Designing a minibinder against a Microbacterium NADP oxidoreductase

The target is an NADP oxidoreductase from Microbacterium, possibly just one domain of the enzyme. Its site centres on a strand running from I8 to V11, with the helix residue F111 on one side and V13, K17, L25 and R29 on the other.

Target sequence: MRNLTSSIVVVAVPLNKYRTLAPDLLAGRTVIDAMNYWAPIDGEIDEFENDERTSSEIVQAYLSGSDVVKTLNHIGYHDLEEDGRLPGSEDRRALALAGGNNDAKALVAGFIDRLGYDPVDAGPLESGRAFQPGTEIFNGSHSATQLRSILAADREPARA

The starting binder, of 64 residues: MSKLKVVPKFKPGSERAWYLQPEGSDDDDIPVPMINGKTPVLFVEDDESIELLKDALEFVEENL

Backbone model:
Amino acid sequence: MRNLTSSIVVVAVPLNKYRTLAPDLLAGRTVIDAMNYWAPIDGEIDEFENDERTSSEIVQAYLSGSDVVKTLNHIGYHDLEEDGRLPGSEDRRALALAGGNNDAKALVAGFIDRLGYDPVDAGPLESGRAFQPGTEIFNGSHSATQLRSILAADREPARA
Amino acid sequence: MSKLKVVPKFKPGSERAWYLQPEGSDDDDIPVPMINGKTPVLFVEDDESIELLKDALEFVEENL
Repeated sequence: MRNLTSSIVVVAVPLNKYRTLAPDLLAGRTVIDAMNYWAPIDGEIDEFENDERTSSEIVQAYLSGSDVVKTLNHIGYHDLEEDGRLPGSEDRRALALAGGNNDAKALVAGFIDRLGYDPVDAGPLESGRAFQPGTEIFNGSHSATQLRSILAADREPARA
Repeated sequence: MSKLKVVPKFKPGSERAWYLQPEGSDDDDIPVPMINGKTPVLFVEDDESIELLKDALEFVEENL
């Protein structure tokens, strides 16, 4: 995987336009899903209202030949370009990422680090629920330690 | 399809970045911040970016 020269595509269109992306064009590529579902703003979308899967899982099913990584949806584009810090800075903002392919996540984590942010792997793609609109991670700026703490609290195993 | 041209743009945190812009348009282009390690990253943010994505991918992969 790391020897492939395919471009990374960051998708930040309104979520209701995701089907206009050409799956054949994106096949074999890592796709960053930076979209958010905002029904009061974007209108209701039946697939996202009537499906127990997260929006990124639905997008991944549509882009079945791609490796979808959810991230960047919880930082504004201008902030992304302006607020990066050098590695090791105490005030470095962390960004969560989730995805089903470890090589794709590693590639995306490297990109996040180069942008000036600490990447924090939240787990499989369904773990993107932890940083969608309305969550503590979505609503603030967090250190890597804080992000890991929030994610760990969400994943406490059920007692069986 | 629309013709594209390269428009160089310097951005903080990127050693090379440039935009692809349809000829004859003053509209914003598809930003392509170059990522160390030779993997281009294309942002798709609107209908125009979606329409140009194939041409943008072909261009950056043929020229980067």

Every structure and every effect on binding described here is a computational prediction, not a measurement.

At the start, binder P40, L42 and V44 make backbone hydrogen bonds along the target strand. Binder V41 and F43 lean on target F111, while a binder helix covers the opposite side. Each design is built on the baseline, the best binder so far, and compared with it.

The first design replaces P to E at binder position 8, I to E at 35 and E to Q at 45. Binder P8 has no steady contact, I35 rests on target F111, and E45 grazes target A12, V13 and Y77. Applied to this binder, the set is predicted to be highly detrimental to binding. No reliable pose emerges, so there are no new contacts to inspect. Losing hydrophobic cover on F111 could contribute, but the replacements cannot be separated.

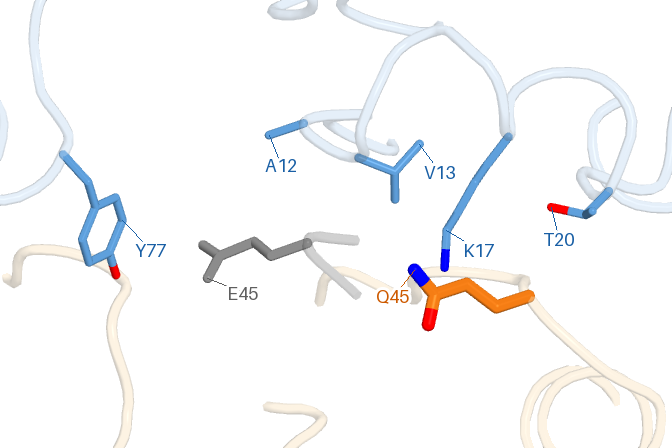
E to Q at position 45, laid onto the earlier pose near target A12, V13 and Y77, with the old side chain gray, the new one orange and the target blue. These views use one predicted model apiece and draw its polar contacts as dashes; only those that persist from model to model count as bonds in the text.

Next come V to L at position 7, V to I at 41 and E to Q at 45. Binder V7 makes no lasting contact, V41 sits against target I8 and F111, and E45 brushes the target. Within the binder, these changes sharply decrease predicted affinity, and the complex cannot be placed with confidence. Isoleucine adds only a methylene, so the space at 41 may be tight, though either companion could be responsible.

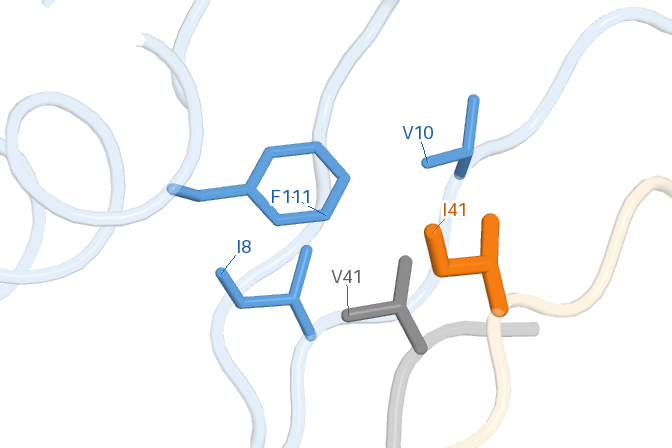
V to I at position 41, beside target I8, V10 and F111.

The third design takes T to I at position 39, P to Y at 40 and V to P at 41. Binder T39 touches target I8, P40 lies on target S7 and hydrogen-bonds to the I8 backbone, and V41 contacts I8 and F111. Modelling suggests much poorer binding, with no dependable pose. Proline lacks an amide hydrogen and fits strands badly, so moving it from 40 to 41 plausibly distorts the pairing segment.

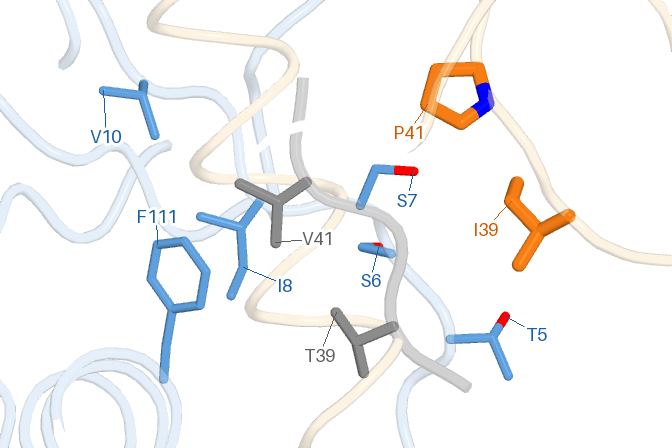
T to I at position 39 and V to P at 41, laid onto the earlier pose near target S7, I8 and F111.

Now consider V to L at position 41, F to I at 43 and D to E at 47. Binder V41 and F43 share target F111 and touch I8 and V10 respectively, while binder D47 forms a salt bridge with target K17. Set against the baseline, this variant is predicted to be a far weaker binder. Its position on the target is unresolved. Each replacement keeps its chemical class, which suggests that shape matters here as well as hydrophobicity or charge.

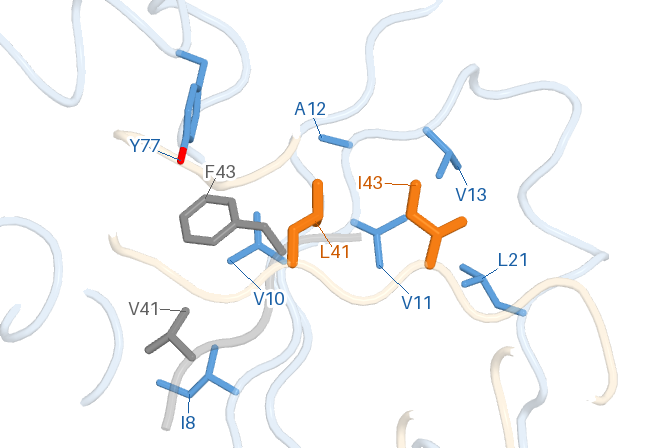
V to L at position 41 and F to I at 43, laid onto the earlier pose near target I8, V10 and Y77.

The fifth design carries T to L at position 39, P to S at 40 and V to M at 41, the binder stretch lying along target S7, I8 and F111. Incorporating these is expected to reduce affinity greatly, and no convincing complex forms. Serine and methionine are more flexible than the residues they replace, which may loosen the start of the strand.

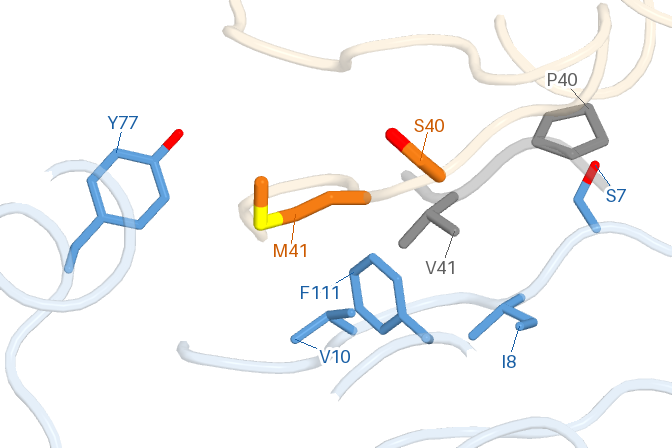
P to S at position 40 and V to M at 41, laid onto the earlier pose near target S7, I8 and F111.

Then come V to T at position 41, V to L at 44 and E to M at 45. Binder V41 lies on target I8 and F111, V44 pairs with the backbone of target V10 and A12, and E45 is marginal. Should the binder carry these, its predicted affinity will fall steeply. The pose is uncertain. Leucine favors strands less than valine does, which might weaken the pairing at 44.

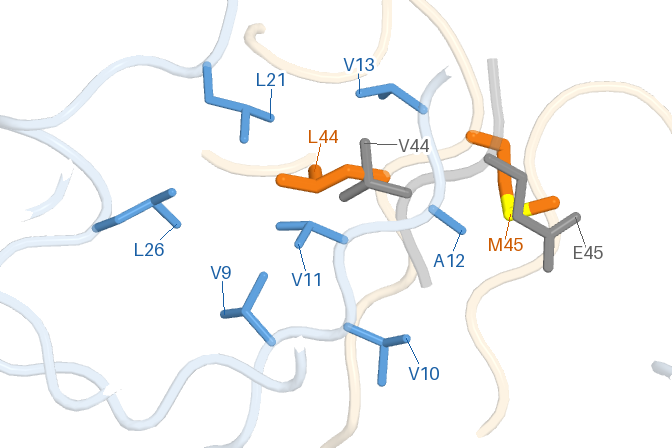
V to L at position 44 and E to M at 45, near target V10, A12 and V13.

The seventh design has D to E at position 28, E to A at 45 and E to K at 51. Of these binder residues only E45 reaches the target, and only lightly. The combination is predicted to be very damaging to binding, leaving no trustworthy pose. The old contacts do not explain a loss this large.

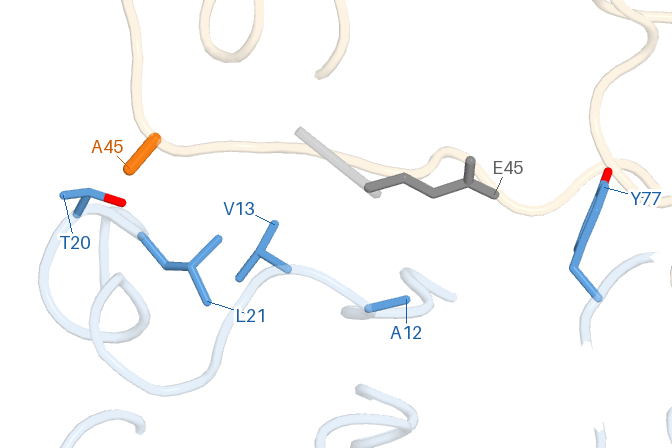
E to A at position 45, laid onto the earlier pose near target A12, V13 and Y77.

The eighth brings P to I at position 33, E to Q at 45 and K to E at 54. Binder P33, in a strand, has no steady contact, E45 skims target A12, V13 and Y77, and K54 rests on target L25. Together the changes increase predicted affinity, and this becomes the baseline. Binder I33 now lies against target F111, while Q45 and E54 keep their predecessors' contacts. A strand-favoring hydrophobe beside that ring is a likely source of the gain, though it is not tested alone. Evidently Q45, also present in the first two designs, is tolerable in this company.

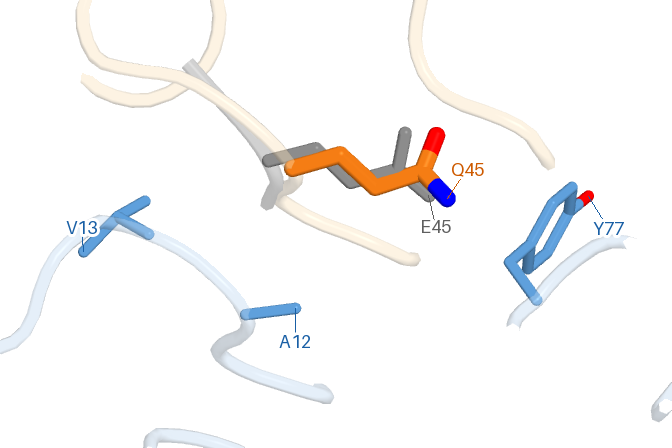
E to Q at position 45, beside target A12, V13 and Y77.

On this baseline we have K to E at position 11, V to T at 41 and Q to D at 45. Binder K11 here forms a salt bridge with target E81, V41 contacts I8 and F111, and Q45 remains peripheral. The calculation suggests poorer binding. Binder E11 loses the contact, as one might expect of an acid near an acid. Binder T41 keeps valine's partners, D45 settles on target A12 and T39 gains a hydrogen bond to target R114, but I33 leaves F111. The lost bridge and lost packing probably outweigh the gains.

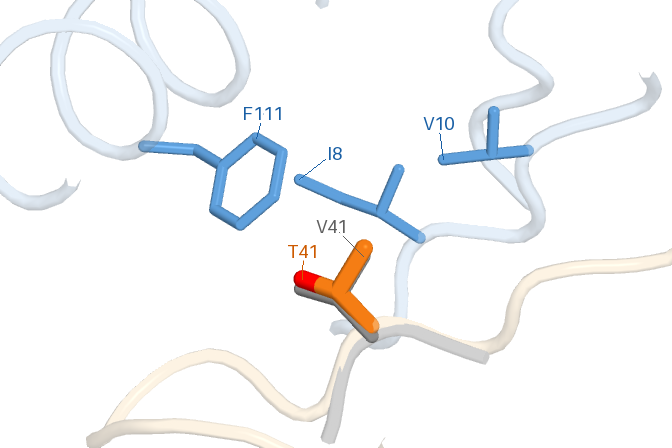
V to T at position 41, beside target I8, V10 and F111.

The tenth design uses Q to F at position 45, D to Q at 46 and V to N at 60. All are fringe residues of the binder: Q45 near target A12, V13 and Y77, D46 near V13, and V60 near S7. This variant is predicted to bind far more weakly than the baseline and finds no settled pose. Such faint contacts offer little explanation, although asparagine could destabilize the binder's helix.

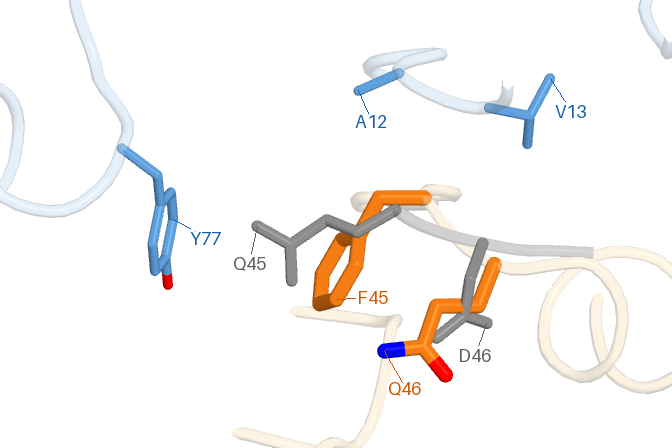
Q to F at position 45 and D to Q at 46, near target A12, V13 and Y77.

In the binder's helix, take D to W at position 47, I to M at 50 and E to V at 61. Binder D47 bridges to target K17, I50 covers target V13 and L21, and E61 bonds to target S7 and R29. Incorporating these is predicted to cut affinity severely. Binder W47 lies on target T20, M50 retains only L21, and V61 has no steady partner. The salt bridges at both ends of the helix are gone, and the hydrophobic substitutes apparently cannot compensate.

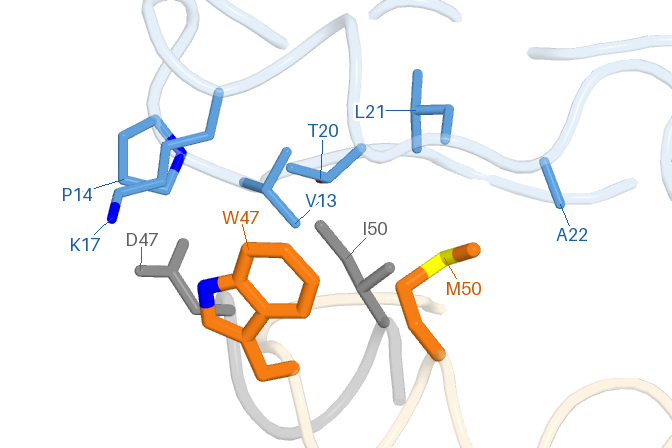
D to W at position 47 and I to M at 50, near target V13, K17, T20 and L21.

The twelfth design combines R to Y at position 16, N to Y at 36 and D to M at 46. Binder R16 and N36 just reach target R114, and D46 just reaches V13. With these in place, predicted affinity falls drastically and no credible pose remains. The contacts say little about why, but the binder's loops may depend on these polar residues for their shape.

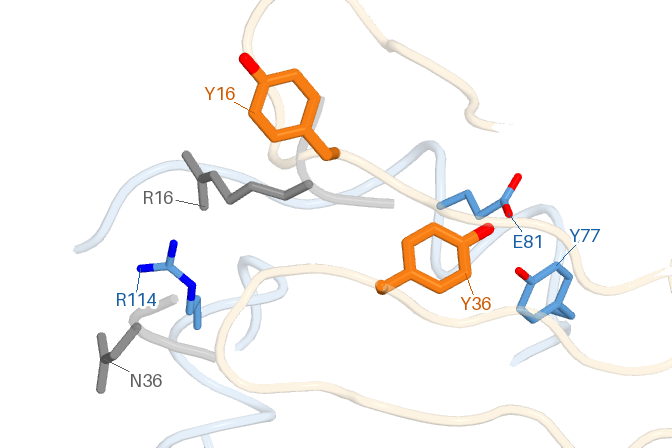
R to Y at position 16 and N to Y at 36, laid onto the earlier pose near target Y77, E81 and R114.

Next are I to L at position 33, F to Y at 43 and V to D at 44. Binder I33 touches target F111, F43 nestles among target V10, Y77 and F111, and V44 pairs with the target strand. These replacements are predicted to be strongly detrimental, with no reliable docking. Aspartate is a poor strand former, and tyrosine brings a hydroxyl into a largely nonpolar spot; either could be costly.

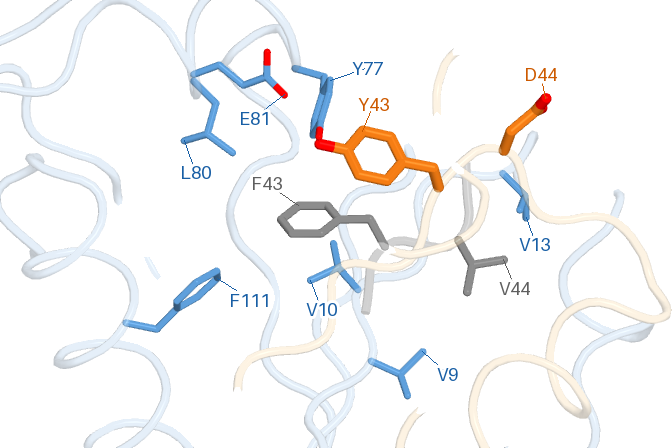
F to Y at position 43 and V to D at 44, laid onto the earlier pose near target V10, Y77 and F111.

The fourteenth design makes F to L at position 43, V to T at 44 and Q to S at 45, the binder stretch facing target V10 through V13, Y77 and F111. The changes markedly decrease predicted affinity, and the pose is again undefined. Isoleucine, tyrosine and leucine at 43 have each accompanied a large loss, hinting that phenylalanine fits specifically, though each came with other replacements.

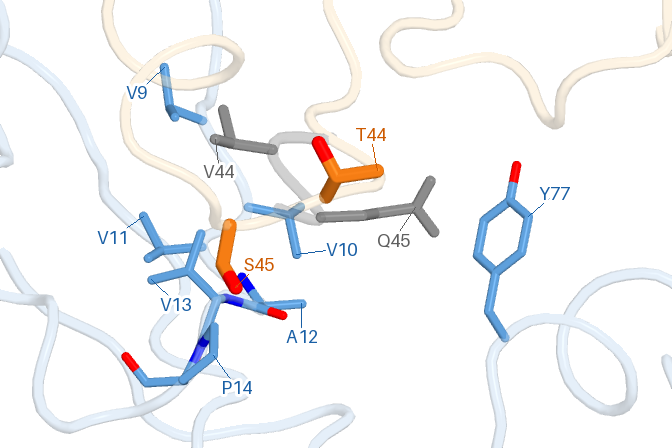
V to T at position 44 and Q to S at 45, laid onto the earlier pose near target V10, A12 and Y77.

Another set is R to E at position 16, N to D at 36 and V to Q at 60. Binder R16 and N36 graze target R114, and V60 grazes target S7. Modelling points to poorer binding. Neither new acid engages R114, and binder Q60 only brushes target T5, S7 and R29. Complementary charge seems of little use unless the side chain is placed to pair.

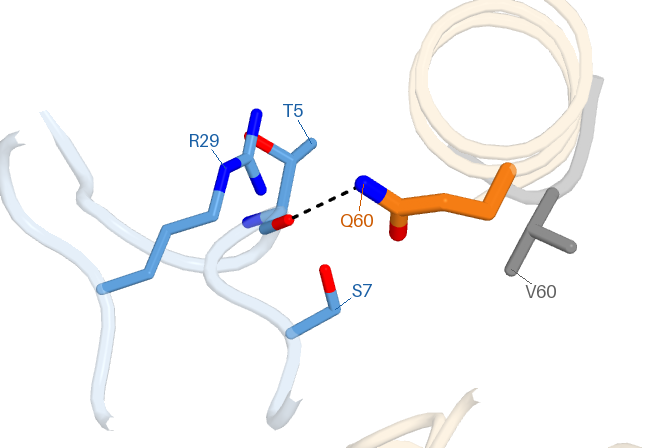
V to Q at position 60, near target T5, S7 and R29.

The sixteenth design has E to K at position 23, Q to V at 45 and E to K at 58. Binder E23 and E58 have no steady contacts, and Q45 skims the target. The variant is predicted to bind about as well as the baseline, which stays in place. The lysines find no partners, and binder V45 lightly touches target A12, V13 and P14, so the interface probably changes little.

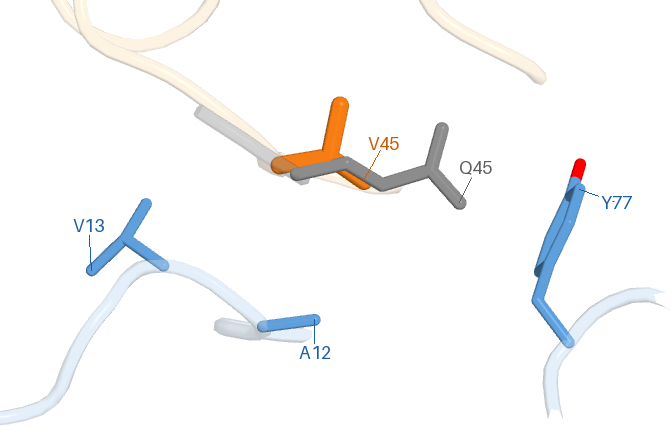
Q to V at position 45, near target A12, V13 and Y77.

Now take P to I at position 12, S to N at 14 and I to E at 35. Binder P12 and S14 lie in a loop and have no steady target contact, while I35 rests on target F111 and R114. Incorporating these is predicted to boost affinity greatly, and they are carried forward. Binder I12 lies against target L80 and E81, and G13 hydrogen-bonds to the backbone of both. Binder N14 bonds to the backbones of target R85 and L115, and E15 meets target R114.

Removing proline may free the loop to dock, with asparagine helping to fix it there, but neither is isolated. Binder E35 has no steady contact. The same replacement appeared in the first design's large loss, and it may be affordable now because I33 covers F111.

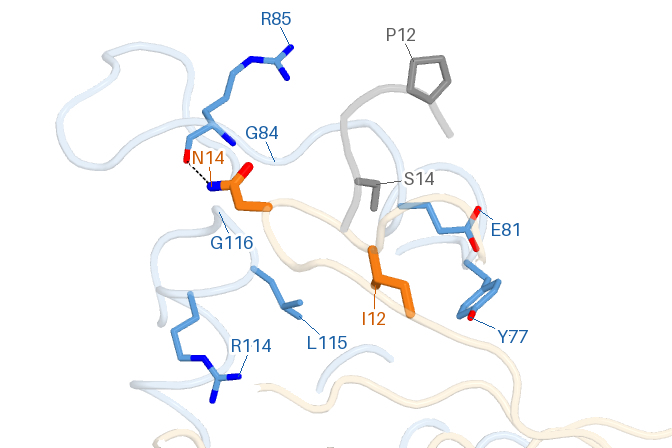
P to I at position 12 and S to N at 14, with the old binder laid onto the new pose near target E81, R85, R114 and L115.

That design is the best overall, with a confidently modelled interface and far better predicted binding than the start. It carries binder I12, N14, I33, E35, Q45 and E54.

Its sequence: MSKLKVVPKFKIGNERAWYLQPEGSDDDDIPVIMENGKTPVLFVQDDESIELLEDALEFVEENL

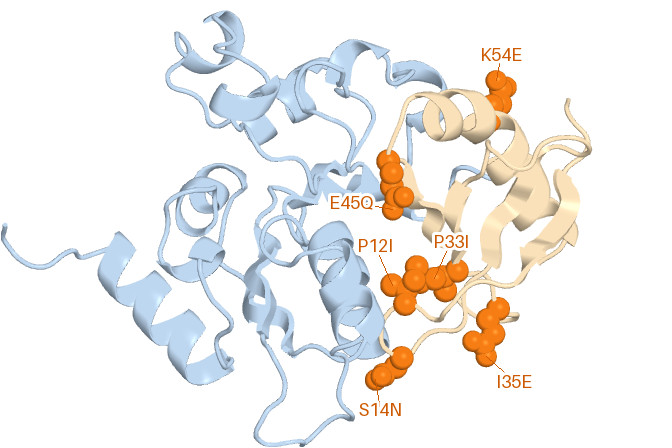
The whole final complex, with the target pale blue, the binder pale orange and side chains that differ from the start as orange spheres.

For this target, the predictions favor a binder strand paired with target I8, V10 and A12 through the backbone of positions 40, 42 and 44. They favor valine at binder 41 and phenylalanine at 43, with a branched hydrophobe at 33 joining V41 on target F111. The binder's helix should present hydrophobes at 50, 53 and 57 to target V13, V9 and L25, flanked by acids at 47 and 61 for target K17 and R29.

They also favor a binder loop reaching a further patch: a hydrophobe at 12 on target L80 and E81, glycine and asparagine at 13 and 14 bonding to the target backbone, lysine at 9 for target E81 and glutamate at 15 for target R114. Binder position 45 allows some variety, though glutamine hydrogen-bonds to target Y77 in the best model.

The predictions argue against disturbing binder positions 39 to 44, even conservatively, trading the helix's salt bridges for hydrophobes, or placing an acid near target E81. Since the replacements came in groups, these preferences are firmer for whole patches than for any single residue.